# A nanobody against a RelE/StbE family addiction module toxin

The target, a RelE/StbE family addiction module toxin: MFSKKYRLSYLPLFYEDLDEKVTYIAEKLKNPKAANDLLDKVESAIMERLPVAESFEPYHSVRERRYSYYRIYVDNYIIYYVVIDDDPNDLVMEVRRFLYNGQNRDNMV

The starting nanobody, numbered sequentially rather than by an antibody scheme: QVQLVETGGGLVQAGGSLRLSCAASGNTSGIIVMGWFRQAPGKQRELVAAIRKYDDTNYADSVKGRFTISRDNTKGSVYLQMNSLKPEDTAVYYCAAGLLGFNLLFYDYWGRGTQVTVSS

Folding the sequences together gives this model.
Amino acid sequence: MFSKKYRLSYLPLFYEDLDEKVTYIAEKLKNPKAANDLLDKVESAIMERLPVAESFEPYHSVRERRYSYYRIYVDNYIIYYVVIDDDPNDLVMEVRRFLYNGQNRDNMV
Amino acid sequence: QVQLVETGGGLVQAGGSLRLSCAASGNTSGIIVMGWFRQAPGKQRELVAAIRKYDDTNYADSVKGRFTISRDNTKGSVYLQMNSLKPEDTAVYYCAAGLLGFNLLFYDYWGRGTQVTVSS
């Protein structure tokens, strides 16, 4: 069996999304343990998805997009990523957003 | 842009101690994890120790009980206290910083490295 290899990339906005949620849990809710647990879950989810980044149903937007979006569910959050395949010898899993599930139905696509 | 500068490397006898320091400058507001990796000649770069913003730590098994990572909340610096040093600890030690987790793939910023040499 041949496996694809994807290079991992992130938008700055993903880090802003993540930092906002983690900071809220650690500082406003006074729960640094839960903040660290969330970071562990996000790290694990990304690492587990990386070798199989295209093996899941893409999120289908009503608007035409250059790249299909994919979702990873982590607790009450969703990690959104795309696969950039313009060069078949340089596939990129680009992580773009980290949004609360109830908030994200509107259109990050 | 974040710049990381390591200090404190050098030559030491087996059984001795060294303390590495890493100073971060620039826009550090998104950094969640800082730590130390090392690379000996002919080997892959490996995690030595890392600490996250909320004091979660991760150590390589080979250094547990001998090395301690710590952070200065006032200066934004990270330190690696290395005790009971062994010749197999000889390597270039790199400070690294990242935005998510402990895996090598999540470190976006790297220092130039500092040599640690442990003689028998």
């Amino acid at each position: 069996m041949f496996s694809k290899k994807y290079r991992l990339s992130y938008l700055p906005l993903f880090y802003e999304d993540l930092d906002e949620k983690v900071t809220y849990i650690a500082e406003k809710l006074k729960n640094p343990k839960a903040a660290n647990d969330l970071l562990d879950k996000v790290e694990s989810a990304i690492m587990e998805r990386l070798p199989v980044a295209e093996s899941f149903e893409p999120y289908h937007s009503v608007r035409e997009r250059r790249y299909s979006y994919y979702r990873i569910y982590v607790d009450n959050y969703i990690i959104y990523y795309v696969v950039i395949d313009d060069d078949p010898n340089d596939l990129v899993m680009e992580v773009r957003r980290f949004l609360y599930n109830g908030q994200n139905r509107d259109n990050m696509v | 842009q974040v710049q990381l500068v390591e200090t404190g490397g050098g030559l030491v006898q087996a059984g001795g101690s060294l303390r590495l320091s890493c100073a971060a400058s620039g826009n550090t507001s998104g950094i969640i994890v800082m730590g130390w990796f090392r690379q000996a000649p002919g080997k892959q770069r490996e995690l030595v120790a890392a600490i996250r913003k909320y004091d979660d730590t991760n150590y390589a098994d080979s250094v547990k009980g001998r090395f301690t990572i710590s952070r200065d909340n006032t200066k934004g610096s990270v330190y690696l206290q290395m005790n009971s040093l062994k010749p197999e600890d000889t390597a270039v030690y790199y400070c690294a910083a990242g935005l998510l987790g402990f895996n090598l793939l999540f470190y976006d910023y790297w220092g130039r490295g500092t040599q640690v040499t442990v003689s028998s």

Every structure here is predicted, and each verdict on binding is computed from those models, not measured.

## CDR3 and CDR2 against the target's helices

The variant with histidine in place of Leu99 is set against the starting design, and its predicted binding is superior. Both side chains at this CDR3 position rest against the target's Tyr15. A histidine ring may suit that aromatic neighbor better, though the contacts show no difference. His99 becomes part of the working design.

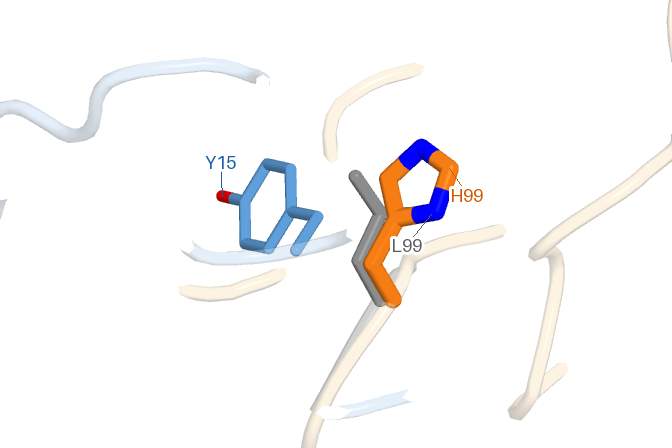
Histidine (orange) in place of Leu99 (gray), beside the target's Tyr15 (blue). Throughout, dashed lines are the polar contacts of just the one model drawn; the description keeps to bonds found in a majority of the models.

Once lysine is put in place of Ile32, tyrosine in place of Arg52 and phenylalanine in place of Tyr54, the modelled interaction is severely undermined. In the working design, CDR1's Ile32 and CDR2's Arg52 both cover the target's Leu39, and Arg52 forms a salt bridge with its Asp40. Tyr54 hydrogen-bonds to the target's Glu27, probably through the hydroxyl that phenylalanine lacks. The variant cannot be placed reliably, and the mutations are dropped without a single culprit.

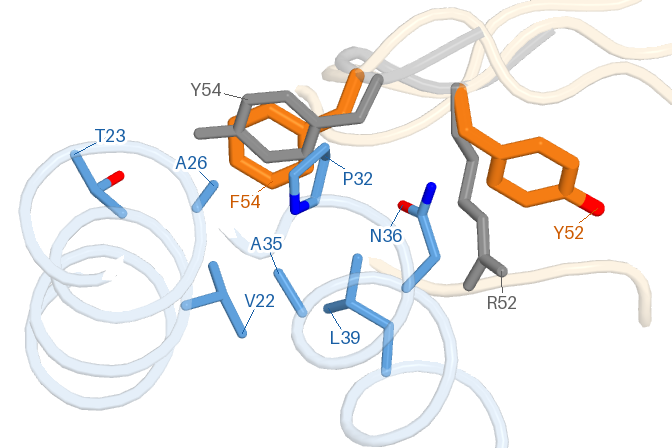
Phenylalanine in place of Tyr54 and tyrosine in place of Arg52, with target residues including Ala26, Asn36 and Leu39.

Glutamate in place of Asp56, phenylalanine in place of Leu100 and tyrosine in place of Phe106 together weaken predicted binding. Glu56 keeps a negative charge near the target's Asp40. Phe100 extends leucine's contacts to the target's Ile46, while Tyr106 loses that same residue. The added hydroxyl may sit poorly among nonpolar side chains, but its effect is not isolated. The working design stays as it is.

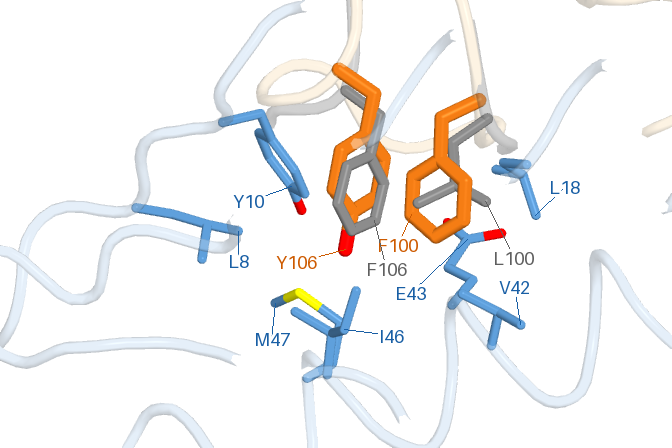
Phenylalanine in place of Leu100 and tyrosine in place of Phe106, with target residues including Leu18, Val42 and Ile46.

## CDR3 around the target's Glu43

Applied to this binder, leucine in place of Phe106 is predicted to be neutral. Phenylalanine spans the target's strand residues Leu8 and Tyr10 and its helix residues Glu43, Ile46 and Met47. Leucine gives up Leu8 and Ile46 at no evident cost, so an aromatic ring seems dispensable. With nothing gained, Phe106 stays.

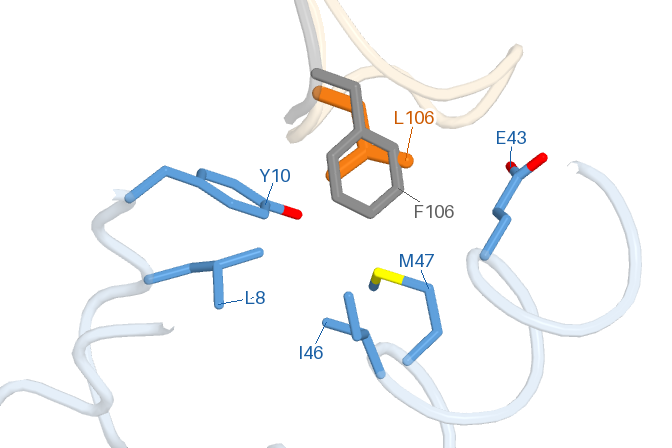
Leucine in place of Phe106, with the target's Leu8, Tyr10, Glu43, Ile46 and Met47.

With leucine in place of Phe102, tyrosine in place of Phe106 and tyrosine in place of Asp108, predicted recognition is far poorer than in the working design. Leu102 keeps the backbone hydrogen bond to the target's Glu43. Tyr108 retains aspartate's hydrogen bond to the target's Tyr15 and adds packing there and on Tyr10. However, Tyr106 again misses the target's Ile46, and the binder's Tyr54 and Asn103 slip off Pro32 and Met47, respectively. These shifts do not clearly explain so large a decline. The variant is discarded.

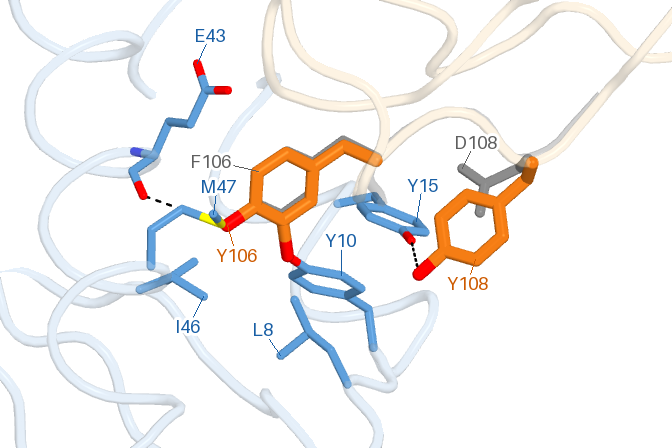
Tyrosines in place of Phe106 and Asp108, with target residues including Tyr10, Tyr15 and Ile46.

The variant with proline in place of Phe102 is compared with the working design, and its computed binding is inferior. Phe102 hydrogen-bonds through its backbone to the target's Glu43, which proline only grazes. Proline has no amide hydrogen to donate and restricts the loop's shape, and either could explain the loss. The binder's Arg52 gains a salt bridge to Glu43, apparently too little to compensate. Phe102 is retained.

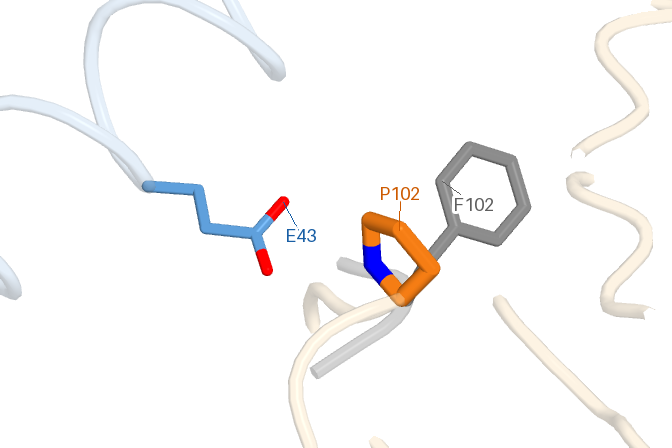
Proline in place of Phe102, beside the target's Glu43.

Once lysine is put in place of Leu100, the predicted interaction is badly undermined, and the mutation is rejected. Leucine nestles against the target's Leu18, Val42 and Glu43, whereas the lysine variant finds no dependable binding position. Burying a charge in this largely hydrophobic site probably costs more than any attraction to Glu43 could repay.

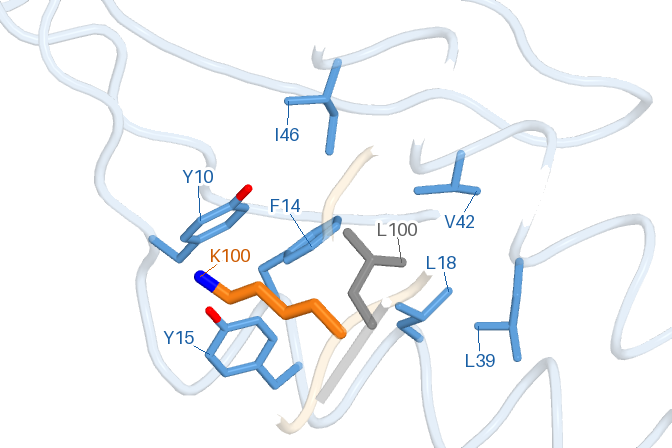
Lysine in place of Leu100, overlaid on the earlier pose, with target residues including Leu18, Leu39 and Val42.

## CDR2 and CDR3, from the target's Asn36 to Met47

Arginine in place of Tyr54, aspartate in place of Gly101 and aspartate in place of Asn103 greatly weaken predicted binding. Tyr54 normally lies across the target's Val22, Ala26, Pro32 and Ala35, a nonpolar patch ill suited to a charge. Gly101 and Asn103 sit by the target's Glu43, which could repel both aspartates. These remain guesses, since the variant yields no trustworthy complex. It is set aside.

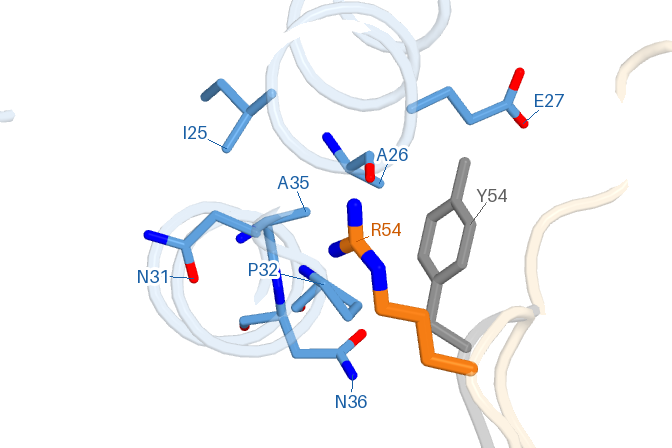
Arginine in place of Tyr54, overlaid on the earlier pose, with target residues including Ala26, Glu27 and Pro32.

Together, methionine in place of Tyr54, asparagine in place of Asp56 and methionine in place of Asn103 are predicted to be neutral. Met54 loses tyrosine's hydrogen bonds but packs against the target's Pro32, Ala35, Asn36 and Leu39. Asn56 removes the negative charge beside the target's Asp40, and Met103 preserves the backbone bond to its Glu43. Gains and losses may cancel, or each change may matter little. None is adopted.

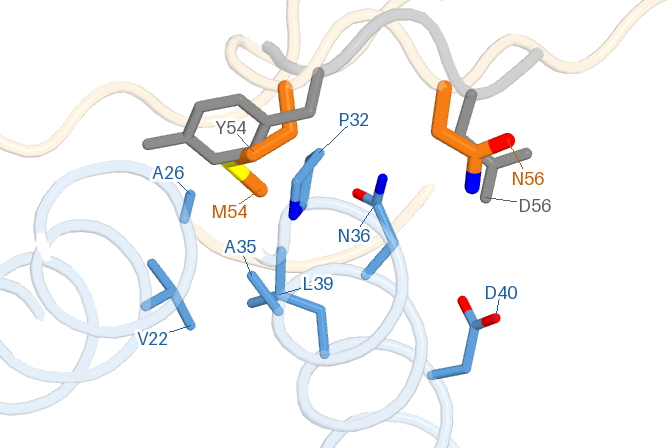
Methionine in place of Tyr54 and asparagine in place of Asp56, with target residues including Pro32, Asn36 and Asp40.

With glycine in place of Arg52, glutamate in place of Gly101 and leucine in place of Phe106, modelled recognition is much poorer, and no convincing pose emerges. Leu106 is tolerated alone, so suspicion falls on the other mutations. Gly52 removes the side chain that reaches the target's Asn36, Leu39 and Asp40, while Glu101 brings bulk and negative charge near its Glu43. The working design is unchanged.

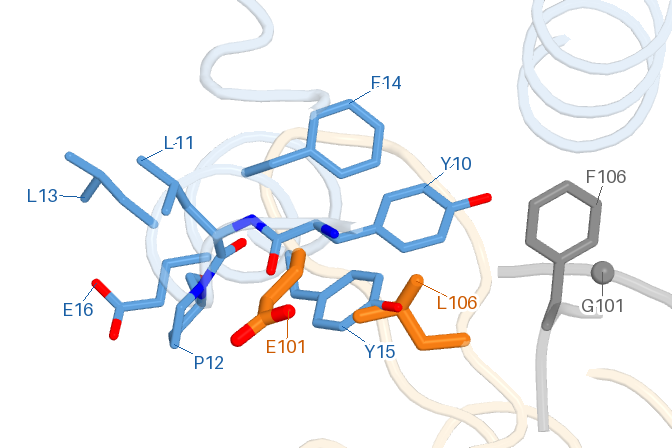
Leucine in place of Phe106 and glutamate in place of Gly101, overlaid on the earlier pose, with target residues including Tyr10, Phe14 and Tyr15.

The variant with proline in place of Asp56 is indistinguishable from the working design in predicted binding. Proline still touches the target's Asn36 and removes the charge near its Asp40, and the binder's Arg52 gains a hydrogen bond to Asn36. The apparent repulsion between the two aspartates therefore seems to cost little. Asp56 stays.

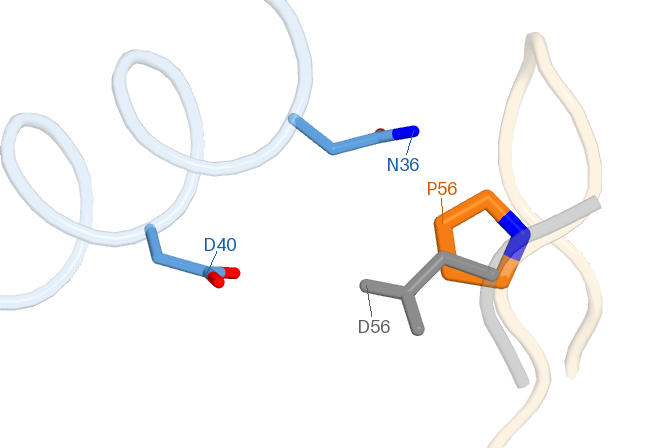
Proline in place of Asp56, with the target's Asn36 and Asp40.

Once valine is put in place of Phe106, the computed interaction is undermined. Valine only brushes the target's Leu8, Tyr10, Glu43 and Met47, where phenylalanine packs. Since leucine is tolerated, this position seems to need a hydrophobic side chain with more reach than valine offers. Phe106 is kept.

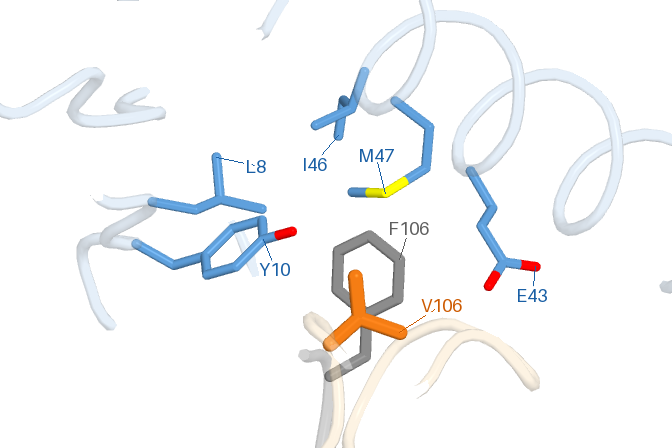
Valine in place of Phe106, with the target's Leu8, Tyr10, Glu43, Ile46 and Met47.

Lysine in place of Arg52, lysine in place of Phe102 and asparagine in place of Phe106 sharply weaken predicted binding. Lys52 keeps the salt bridge to the target's Asp40 but loses arginine's hold on Asn36 and Leu39. Lys102 trades the backbone bond to the target's Glu43 for contact with its Tyr10, and the small, polar Asn106 hardly reaches the target. Both loops lose contacts, so no one mutation can be blamed, and all are dropped.

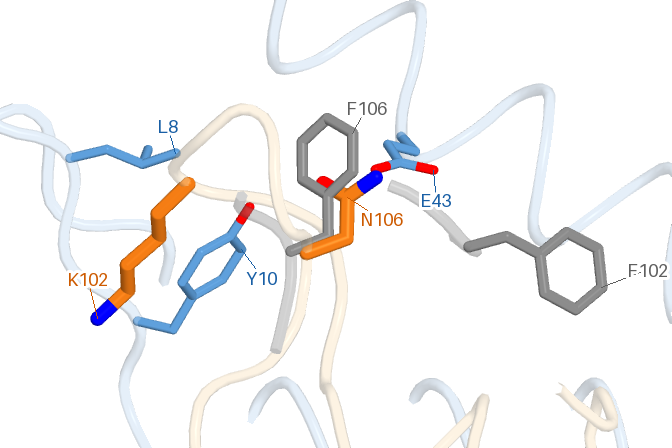
Asparagine in place of Phe106 and lysine in place of Phe102, with the earlier binder overlaid on the new pose beside the target's Leu8, Tyr10 and Glu43.

Applied alone, aspartate in place of Tyr54 is predicted to be detrimental. Of tyrosine's partners on the target, only Pro32 remains, and the binder's Arg52 also loses its hydrogen bond to the Asn36 backbone. A short, charged side chain probably cannot cover this nonpolar patch as tyrosine or methionine can. Tyr54 stays.

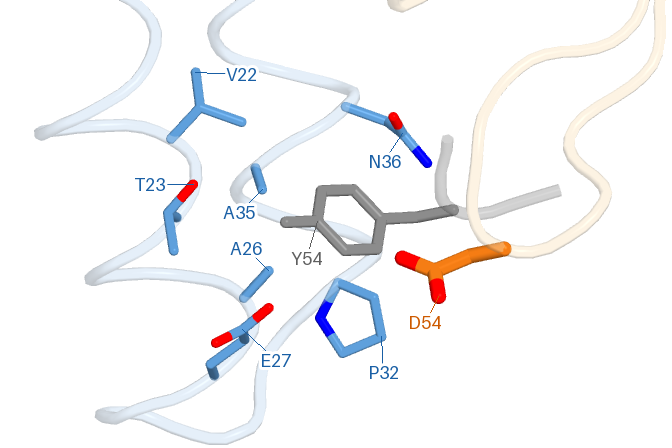
Aspartate in place of Tyr54, with target residues including Val22, Ala26, Pro32 and Asn36.

With glutamine in place of Asn103, predicted recognition is about equal to that of the working design. Side-chain packing shifts from the target's Met47 to its Glu43, while the backbone hydrogen bond to Glu43 persists. The main chain seems to matter most here, and Asn103 is retained.

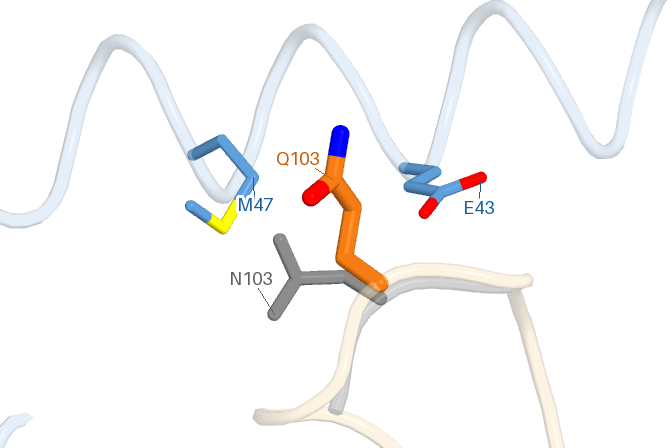
Glutamine in place of Asn103, with the target's Glu43 and Met47.

## CDR1 and CDR3 around the target's Tyr15

The variant with arginine in place of Gly30, glycine in place of Asp55 and phenylalanine in place of Leu100 is set against the working design, and its predicted binding is superior. In CDR1, Gly30 scarcely meets the target, whereas Arg30 lies along its Tyr15, Glu16 and Asp19, an acidic stretch that should suit a positive charge. Phe100 keeps leucine's partners and adds the target's Tyr10, Phe14, Tyr15 and Ile46. Position 55 makes no lasting contact either way.

Elsewhere, the binder's Arg52 gains a salt bridge to the target's Glu43, while Lys53 loses its bridge to Asp19. The binder's Tyr54 trades Glu27 and Pro32 for Leu39. Phe100 also appears in an earlier, unfavorable combination, so the credit belongs to the set. All three mutations enter the working design.

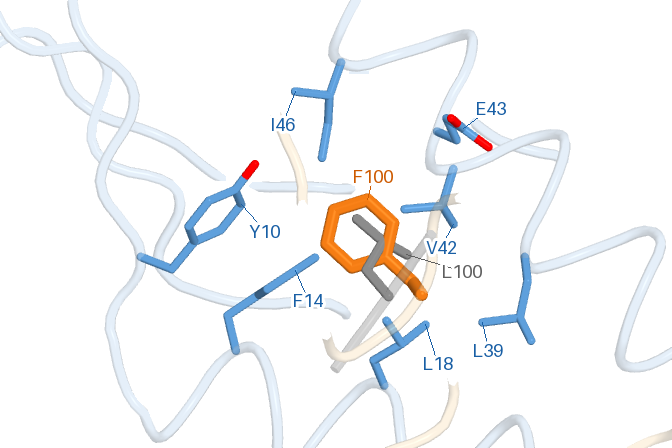
Phenylalanine in place of Leu100, with target residues including Tyr10, Phe14, Leu18 and Ile46.

Once asparagine is put in place of Arg30, phenylalanine in place of His99 and leucine in place of Phe100, the modelled interaction is undermined. Asn30 only skims the target residues that arginine covers, and Phe99 touches the target's Tyr15 as histidine does. Leu100 gains the target's Leu39 but gives up Tyr10, Phe14, Tyr15 and Ile46. This suggests value in the larger side chains at 30 and 100 without separating their effects. The working design stands.

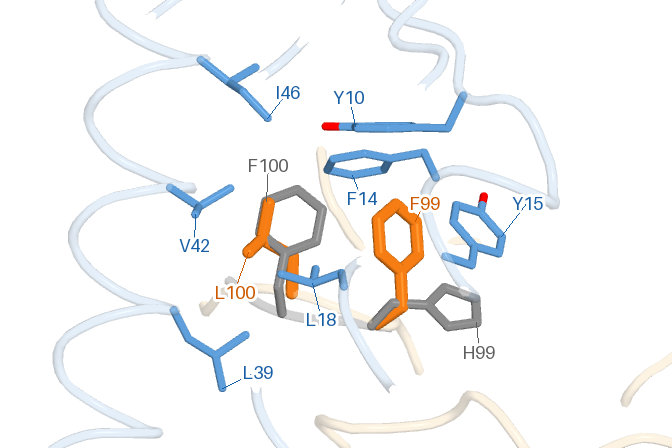
Leucine in place of Phe100 and phenylalanine in place of His99, with target residues including Tyr10, Phe14 and Tyr15.

Arginine in place of Asn103 leaves predicted binding essentially unchanged. Like asparagine, it packs against the target's Met47 and hydrogen-bonds through its backbone to Glu43. Its positive charge finds no salt bridge, again suggesting that the side chain is secondary here. Asn103 stays.

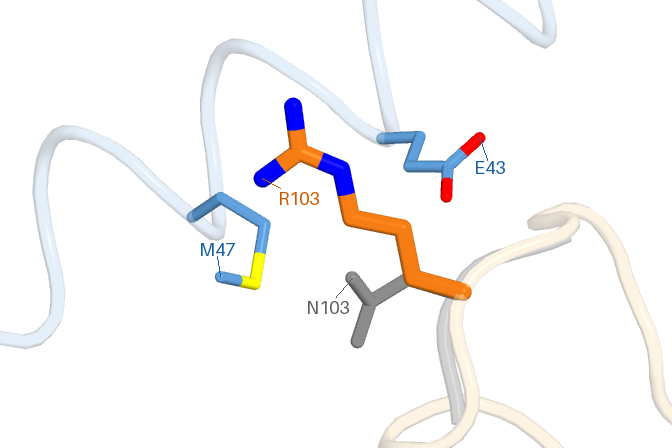
Arginine in place of Asn103, with the target's Glu43 and Met47.

Together, histidine in place of Tyr54, valine in place of Phe100 and tyrosine in place of Gly101 are predicted to be highly detrimental. His54 offers a smaller, more polar ring to the target's Val22, Ala26 and Leu39. Val100 probably underfills the site that phenylalanine occupies, and Tyr101 may crowd the interface. With no reliable pose, these explanations stay tentative, and the variant is rejected.

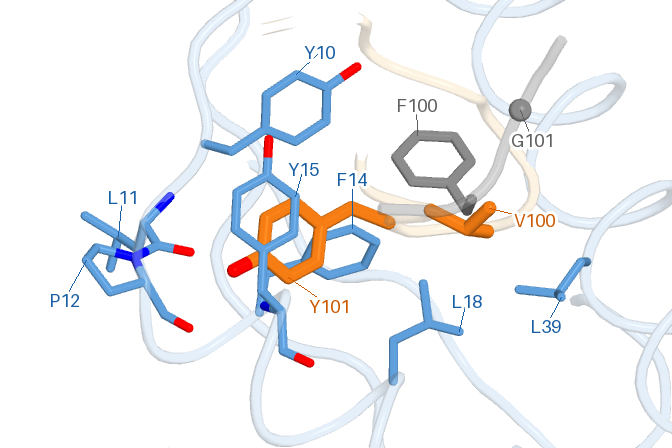
Valine in place of Phe100 and tyrosine in place of Gly101, overlaid on the earlier pose, with target residues including Tyr10, Phe14 and Leu18.

## What the target asks of a binder

The best design overall carries Arg30, Gly55, His99 and Phe100. It is predicted to bind better than the starting nanobody, with moderate confidence in the modelled interface.

Its sequence: QVQLVETGGGLVQAGGSLRLSCAASGNTSRIIVMGWFRQAPGKQRELVAAIRKYGDTNYADSVKGRFTISRDNTKGSVYLQMNSLKPEDTAVYYCAAGHFGFNLLFYDYWGRGTQVTVSS

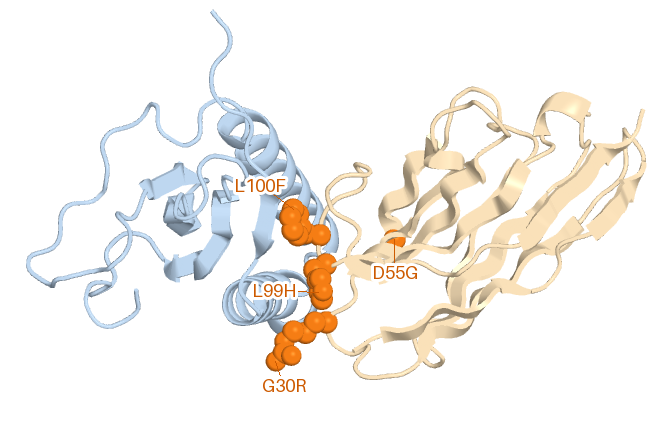
The final complex, with the target in pale blue, the binder in pale orange and the side chains that differ from the start as orange spheres.

The predictions favor substantial hydrophobic side chains in CDR3. Binder position 100 faces the target's Leu18, Val42 and neighboring aromatics, and holds phenylalanine in the best combination. Position 106 takes phenylalanine or leucine against the target's Tyr10 and Met47. Histidine is preferred to leucine at 99, beside the target's Tyr15. The backbones of 102 and 103 hydrogen-bond to the target's Glu43, with considerable side-chain freedom at 103.

In the other loops, the favored design sets Arg30 along the target's Glu16 and Asp19, and Arg52 against its Asp40 and Glu43, although neither arginine is tested in isolation. Position 54 appears to need a large side chain such as tyrosine to cover nonpolar helix surface, while removing the charge at 56 brings no predicted gain.

The models argue against lysine at 100, aspartate at 54, proline at 102 and valine at 106. Every variant that replaces Arg52 or Gly101, or puts tyrosine at 106, also fares worse, but always alongside other mutations, so those warnings are less certain.